Designing a nanobody against an Acinetobacter DUF6985 protein

A tryptophan is the landmark of this site on the DUF6985 domain-containing protein from Acinetobacter. It lies on a strand, and the surface around it takes in further strand residues, a loop, and a helix bearing both hydrophobic and acidic side chains. The binder is a nanobody of 120 residues. All the structures and outcomes here come from a computational model, so they are plausible but have not been checked by experiment.

The target, possibly one domain of a longer protein: MKYRGYWLGDLTLSSFSEKAEVIVRAKRTGILPEQIDAMQLLLDMQDQIKQQATDAMFTLHEDIELMYENLQATEDIWKFLKLFQIEITDQHYYGEKDNNIAILLIFQSLWESEFCPAIEIKNGQCVAVLSGT

The starting nanobody: QVQLQESGGGLVQAGGSLRLSCAASGSTSSIRLMGWYRQAPGKQRELLASIFSGVLTLYADSVKDRFTISRDNAKNTVYLQINSLKPEDTAVYYCNSYTSNGRGDRGDYWGQGTQVTVSS

Backbone model:
Amino acid sequence: MKYRGYWLGDLTLSSFSEKAEVIVRAKRTGILPEQIDAMQLLLDMQDQIKQQATDAMFTLHEDIELMYENLQATEDIWKFLKLFQIEITDQHYYGEKDNNIAILLIFQSLWESEFCPAIEIKNGQCVAVLSGT
Amino acid sequence: QVQLQESGGGLVQAGGSLRLSCAASGSTSSIRLMGWYRQAPGKQRELLASIFSGVLTLYADSVKDRFTISRDNAKNTVYLQINSLKPEDTAVYYCNSYTSNGRGDRGDYWGQGTQVTVSS
């Protein structure tokens, strides 16, 4: 077992209905106050975050041609994504120290298991949808 | 302001178990996270387990299979169940709470610690 400088837990976000692994990128000496506040904002804002991410998540699937069903509404994209990991990043996720902690919600596509798009969150807001690997 | 009182430490043989308790009093409604730390002589204090907003438990990888954090909401008490104890678990165990109002006002409160000593 290899220590990676992170903390592990599990959480179900009600907006996404799935139990996900939580990774907190923190030292053995503790979780940063900024990370604690970011986690609380995620809990408080999760419905709004999902709404903010919906159109971009739908467009991402169109752009990479990984939409195997004809959806009646863009919100239906979430039926084909499983949240499996939540990453609370450290202060250096963007390289420079940043007290506005980024959180990643990482999904697995039910259509293509190697497609793992993500929502990038800062200050309780969706700031990007990422294509993953 | 929050006051924390630990209990449940003591001397135990390797392979044994203890349950540590941390009772919180005072302005407990603003508590975002409660956690258990330990500090062995000459070592840096380390976080072992936390419970965030009553819904998320987090563990250091080194103890996740042996330690369990839990909360009794009615008593404002957090527990640490420590199983399969090893001599290297010998330390003073501290309870901590973080409070936050979401506007940058934060509090960081510590208990006085409880000694756990594991004999081989």
């Amino acid at each position: 077992m290899k220590y990676r400088g992170y903390w592990l837990g599990d959480l179900t976000l009600s907006s996404f209905s799935e139990k996900a692994e939580v990774i907190v990128r923190a030292k053995r000496t503790g979780i940063l106050p900024e990370q604690i506040d970011a986690m609380q904002l995620l809990l408080d804002m999760q419905d709004q975050i999902k709404q903010q991410a919906t159109d971009a998540m739908f467009t991402l699937h169109e752009d990479i041609e990984l939409m195997y069903e004809n959806l009646q509404a863009t919100e239906d994209i979430w039926k084909f994504l499983k949240l499996f990991q939540i990453e609370i990043t450290d202060q250096h996720y963007y390289g420079e120290k940043d007290n506005n902690i980024a959180i990643l919600l990482i999904f697995q596509s039910l259509w293509e298991s190697e497609f793992c798009p993500a929502i990038e969150i800062k200050n309780g807001q969706c700031v990007a949808v990422l294509s993953g690997t | 302001q929050v006051q924390l009182q630990e209990s449940g430490g003591g001397l135990v043989q390797a392979g044994g178990s203890l349950r540590l308790s941390c009772a919180a009093s005072g302005s407990t409604s603003s508590i975002r996270l409660m956690g258990w730390y330990r500090q062995a002589p000459g070592k840096q204090r380390e976080l072992l387990a936390s419970i965030f907003s009553g819904v998320l438990t987090l563990y250091a990888d080194s103890v996740k299979d042996r330690f369990t954090i839990s909360r009794d909401n009615a008593k404002n008490t957090v527990y640490l169940q420590i199983n399969s104890l090893k001599p290297e678990d010998t330390a003073v165990y501290y309870c901590n709470s973080y409070t936050s109002n979401g506007r940058g006002d934060r509090g960081d409160y510590w208990g006085q610690g409880t000694q756990v000593t594991v004999s081989s």

Numbering runs sequentially along each chain and follows no antibody scheme. At the start, the binder's CDR2 reaches from the target's strands to its helix, with CDR1 and CDR3 further along that helix. On the framework side, binder Leu47 and Ala60 meet the landmark, target Trp7. Each round makes one mutation in the best design so far.

Round 1. The predicted effect of Leu58 to Ser on binding is strongly negative. This CDR2 leucine rests against Val24 on a target strand, and with serine the model cannot place the nanobody with confidence. Serine is short and polar, so it probably leaves a hydrophobic patch uncovered. We keep the leucine.

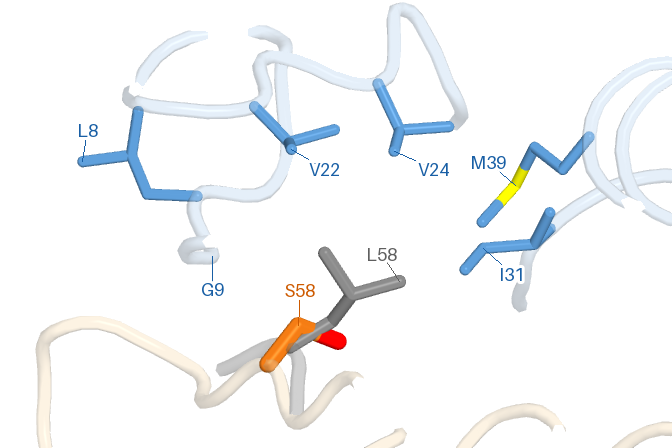
Binder Leu58 to Ser, with the old side chain in gray, the new one in orange and target residues, including Val22, Val24 and Ile31, in blue. The close-ups each come from a single predicted structure, whose polar contacts are dashed; the text counts only contacts that most of the models share.

Round 2. For Phe52 to Tyr, also in CDR2, the prediction is that binding is sharply down. The phenylalanine lies along the target helix against Ile36, Met39, Gln40 and Leu43, whereas the tyrosine variant has no reliable binding mode. The only addition is a hydroxyl, which suggests that this largely nonpolar seat lacks either the room or a hydrogen-bond partner for it. Phe52 stays.

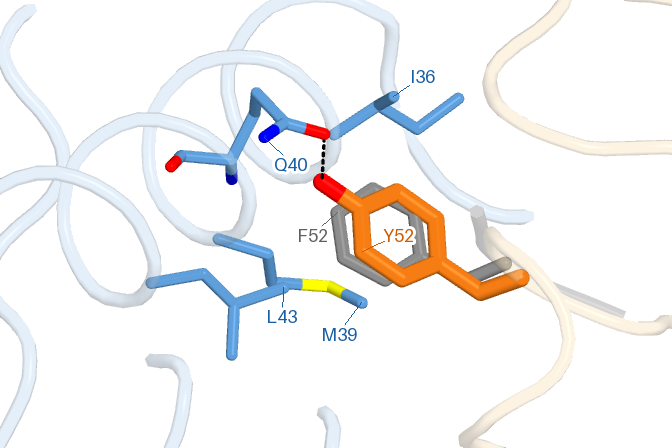
Binder Phe52 to Tyr beside target Ile36, Met39, Gln40 and Leu43.

Round 3. After Tyr59 to Arg, the binder is expected to hold the target about as tightly as the best design so far. This CDR2 residue makes a backbone-to-backbone hydrogen bond with target Leu8, and arginine makes the same one. A main-chain contact can survive a very different side chain, which would explain the tolerance. With nothing gained, tyrosine remains.

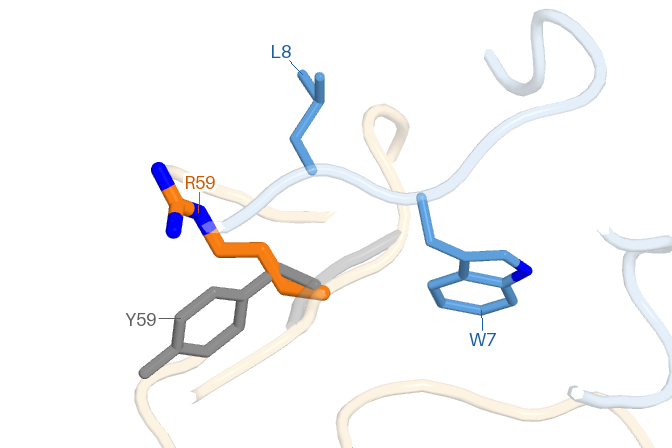
Binder Tyr59 to Arg near target Trp7 and Leu8.

Round 4. Leu58 to His comes out as a predicted setback. Where leucine sits against target Val24, histidine leaves the model unsure how the two proteins meet. Its ring is closer to leucine in bulk than serine is, but it is flat and polar, so bulk alone seems insufficient here. The mutation is dropped.

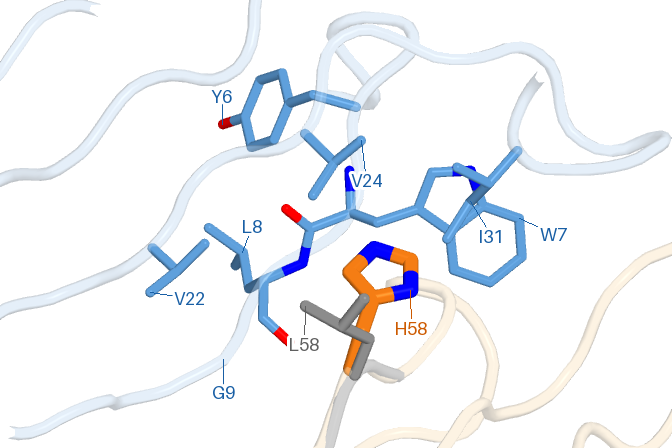
Binder Leu58 to His, laid onto the earlier design's pose, with target residues including Trp7, Val24 and Ile31.

Round 5. With Leu33 to Ala, the modelled interface is about as good as that of the best design so far. This CDR1 leucine touches Ile36 on the target helix, and alanine still reaches it. Apparently a methyl group supplies most of what is needed, and the rest of the leucine adds little. The design is left as it was.

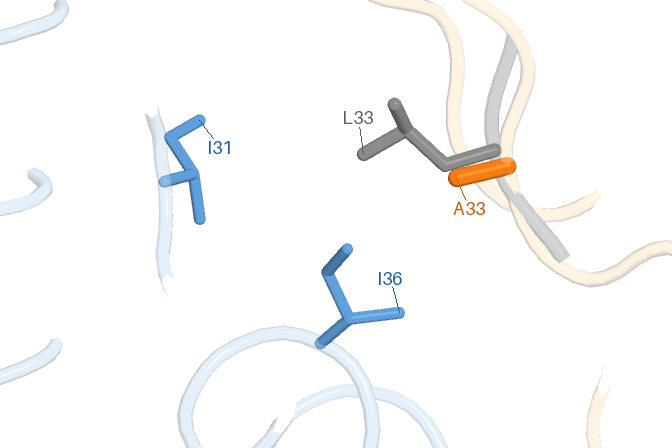
Binder Leu33 to Ala next to target Ile31 and Ile36.

Round 6. Ser53 to Asn brings no real change in predicted engagement of the target. The CDR2 serine hydrogen-bonds to target Gln40, and the asparagine amide takes over that bond. Nearby, binder Leu56 picks up a contact with target Asp10, to no evident benefit. One small polar residue appears to stand in for another, and we stay with serine.

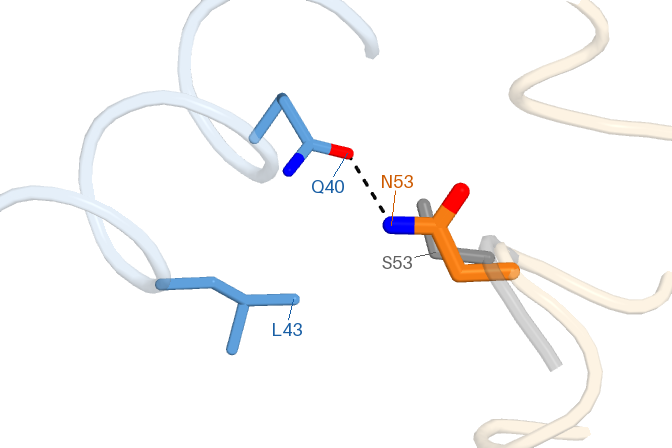
Binder Ser53 to Asn beside target Gln40 and Leu43.

Round 7. Val55 to Lys has a negative effect on computed binding. The CDR2 valine leans on Leu11 of a target strand, while lysine finds no lasting contact. A salt bridge does appear between binder Glu46 and target Arg28, but it evidently fails to compensate. The likely cost is trading a compact hydrophobic contact for a flexible, charged chain that prefers water. Valine is retained.

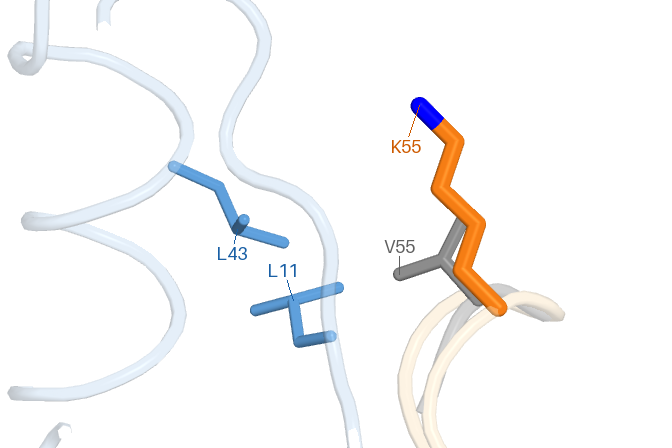
Binder Val55 to Lys with target Leu11 and Leu43.

Round 8. The call for Leu58 to Val is that predicted binding is down. Valine touches target Trp7 and Leu8 in place of Val24. Around it, binder Leu56 gains target Met39, and binder Leu47 loses target Ile31. Being one carbon shorter and branched next to the backbone, valine probably cannot reach as leucine does, and the surrounding fit shifts. Hydrophobic character alone is not enough, and Leu58 stays.

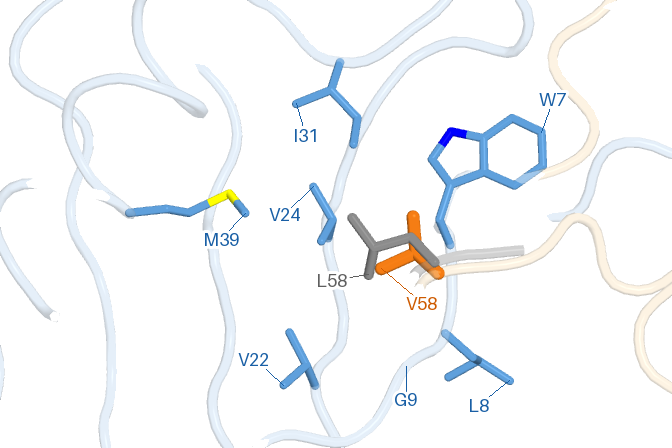
Binder Leu58 to Val among target residues including Trp7, Leu8, Val24, Ile31 and Met39.

Round 9. After Leu33 to Pro, the binder's modelled grip is far looser than that of the best design so far. The contact with target Ile36 gives way to a complex the model cannot settle. Since alanine is tolerated, losing the leucine side chain is an unlikely cause. Proline removes the backbone NH and restricts the main chain, so it may distort the end of CDR1. It is not carried forward.

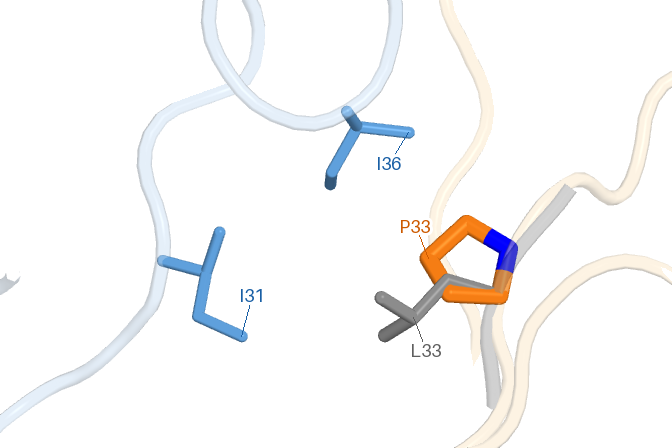
Binder Leu33 to Pro next to target Ile31 and Ile36.

Round 10. Leu58 to Lys amounts to a large predicted setback. No dependable arrangement emerges once the leucine against target Val24 is replaced. Lysine has the length and a partly aliphatic stem, but it would presumably bring a charge into nonpolar surroundings, where shedding its water is expensive. The leucine is kept.

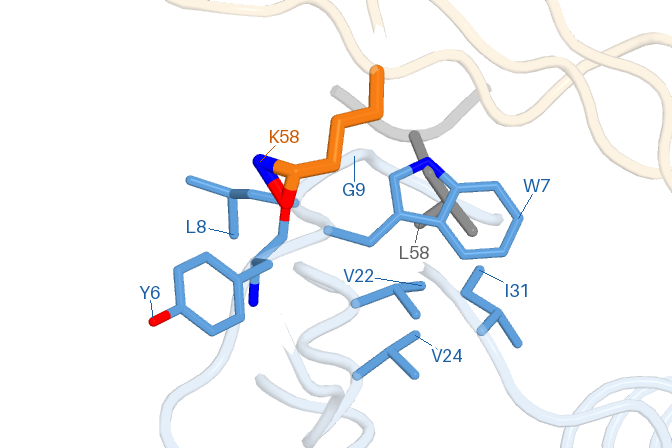
Binder Leu58 to Lys with target residues including Trp7, Val22, Val24 and Ile31.

Round 11. With Leu33 to Ser, the interface is likely to be poorer than in the best design so far. Serine only grazes target Ile36, and binder Leu56 loses its contact with target Gly9. Alanine is nearly the same size and does no harm, so the hydroxyl is the probable culprit. This position seems to accept a small residue provided it is nonpolar and leaves the backbone undisturbed. We keep Leu33.

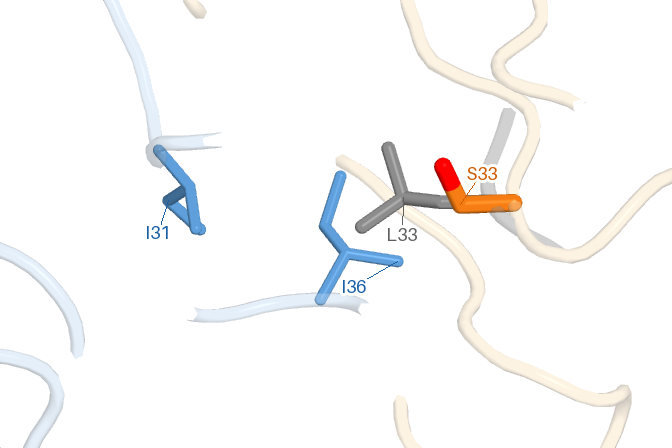
Binder Leu33 to Ser next to target Ile31 and Ile36.

Round 12. The outcome of Leu58 to Tyr is a heavy loss in predicted engagement. The leucine's contact with target Val24 goes, and again the docking is uncertain. A large, rigid ring with a polar tip is probably too much for the space. Taken with serine, histidine, valine and lysine, this suggests that the site selects for both leucine's shape and its hydrophobicity. Tyrosine is discarded.

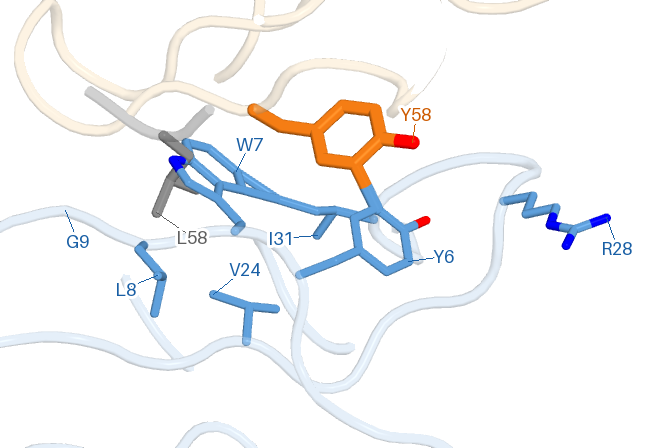
Binder Leu58 to Tyr with target residues including Tyr6, Trp7, Val24 and Arg28.

Round 13. The effect of Thr57 to Glu on predicted binding is positive. The CDR2 threonine only brushes target Leu8, Gly9 and Asp10, and glutamate makes similarly faint contact with Leu8 and Gly9. No new salt bridge or hydrogen bond appears, so the contacts do not explain the gain. The Glu57 variant becomes the best design so far.

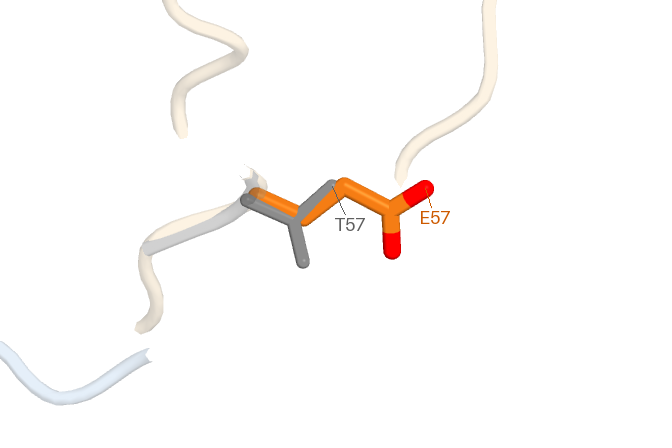
Binder Thr57 to Glu, with no target residue close enough to be drawn.

Round 14. For Arg106 to Leu, computed binding is down relative to the Glu57 design. This CDR3 arginine lies against target Pro33 and forms salt bridges with Glu34 and Asp37 on the helix. Leucine keeps none of these in any stable way. The acidic end of the helix seems to need the arginine's reach and positive charge, so Arg106 stays.

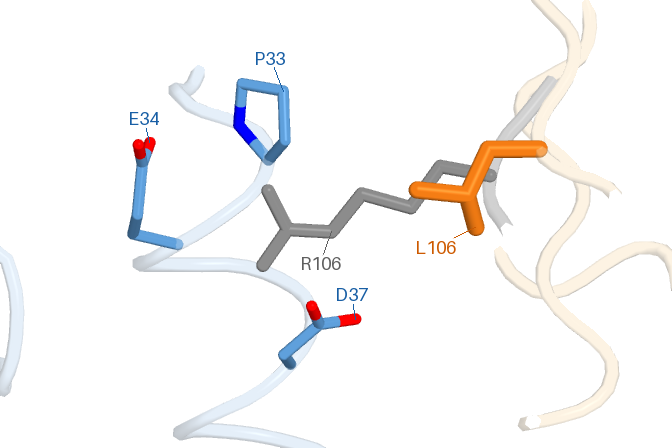
Binder Arg106 to Leu near target Pro33, Glu34 and Asp37.

Round 15. After Arg32 to Tyr, the binder is predicted to hold on much more loosely than the best design so far. The CDR1 arginine rests against target Gln40. Tyrosine touches both Gln40 and Ile36, but the hydrogen bond from binder Ser100 to target Asp37 is lost. The ring may crowd its neighbours, and removing a positive charge near an acidic helix may add to the cost. Touching more of the target need not mean a better fit, and arginine is retained.

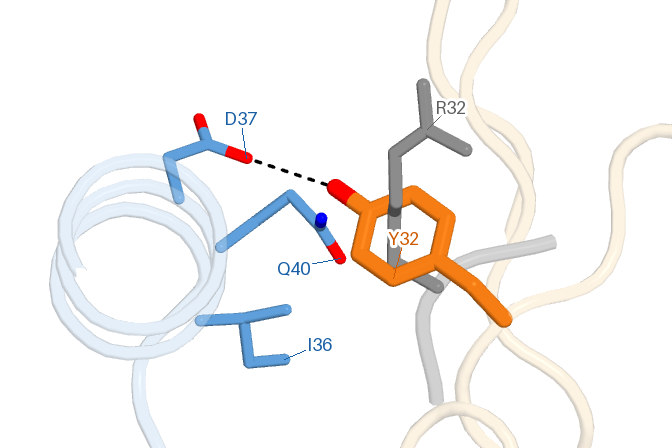
Binder Arg32 to Tyr beside target Ile36, Asp37 and Gln40.

Round 16. Ser53 to Leu is, on balance, a neutral change in the model. The hydrogen bond to target Gln40 is replaced by glancing contact with Gln40 and Leu43. Binder Arg32 also comes away from Gln40, and binder Tyr98 and Ser100 both lose their contacts with target Asp37. Why these losses cost so little is unclear. With asparagine also tolerated, position 53 looks permissive, and its hydrogen bond dispensable. Serine remains.

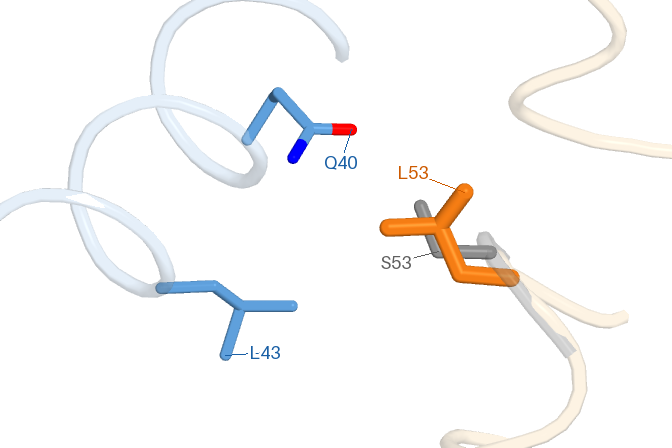
Binder Ser53 to Leu beside target Gln40 and Leu43.

Round 17. With Ser100 to Lys, the modelled interface is better than that of the best design so far. The CDR3 serine hydrogen-bonds to target Asp37, and lysine forms a salt bridge with the same carboxylate. The gain probably comes from adding a second positive charge, alongside binder Arg106, opposite the acidic part of the helix. Lys100 is carried forward.

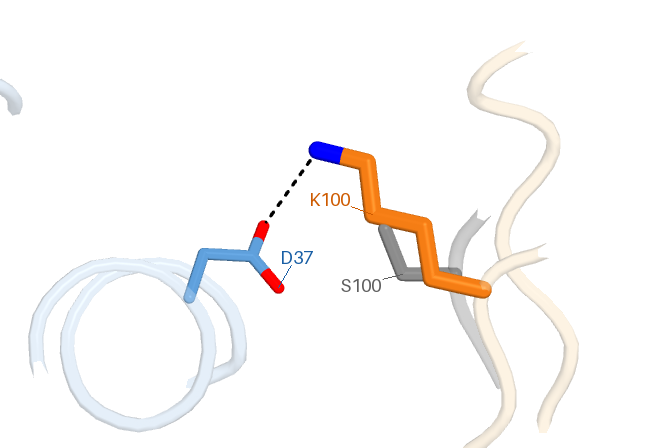
Binder Ser100 to Lys with target Asp37.

The best design overall combines Thr57 to Glu with Ser100 to Lys. It is predicted to bind far better than the starting nanobody, although confidence in its interface is only moderate.

The final nanobody: QVQLQESGGGLVQAGGSLRLSCAASGSTSSIRLMGWYRQAPGKQRELLASIFSGVLELYADSVKDRFTISRDNAKNTVYLQINSLKPEDTAVYYCNSYTKNGRGDRGDYWGQGTQVTVSS

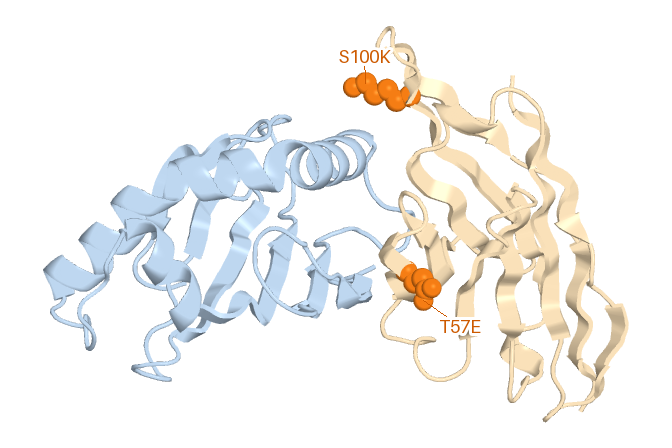
The whole final complex, with the target in pale blue, the binder in pale orange and the side chains that differ from the start as orange spheres.

For this target, the predictions favor a closely fitted hydrophobic CDR2 flanked by positive charge. The binder should present phenylalanine at 52 to the helix face of target Ile36, Met39, Gln40 and Leu43, leucine at 58 to target Val24, and a nonpolar residue such as valine at 55 to target Leu11. Opposite target Glu34 and Asp37, the model prefers long basic side chains, Lys100 and Arg106, with Arg32 kept beside target Gln40. Glutamate is favored over threonine at 57, for reasons unknown. Binder Leu47, Leu56 and Tyr98 also make extensive contacts, though they were never varied.

There is more freedom at binder position 53, at 59, where the contact is through the backbone, and at 33, where alanine serves as well as leucine. The predictions argue against polar, charged, shorter or bulkier replacements for Leu58, a hydroxyl on Phe52, lysine at 55, proline or serine at 33, and trading Arg32 for tyrosine or Arg106 for leucine.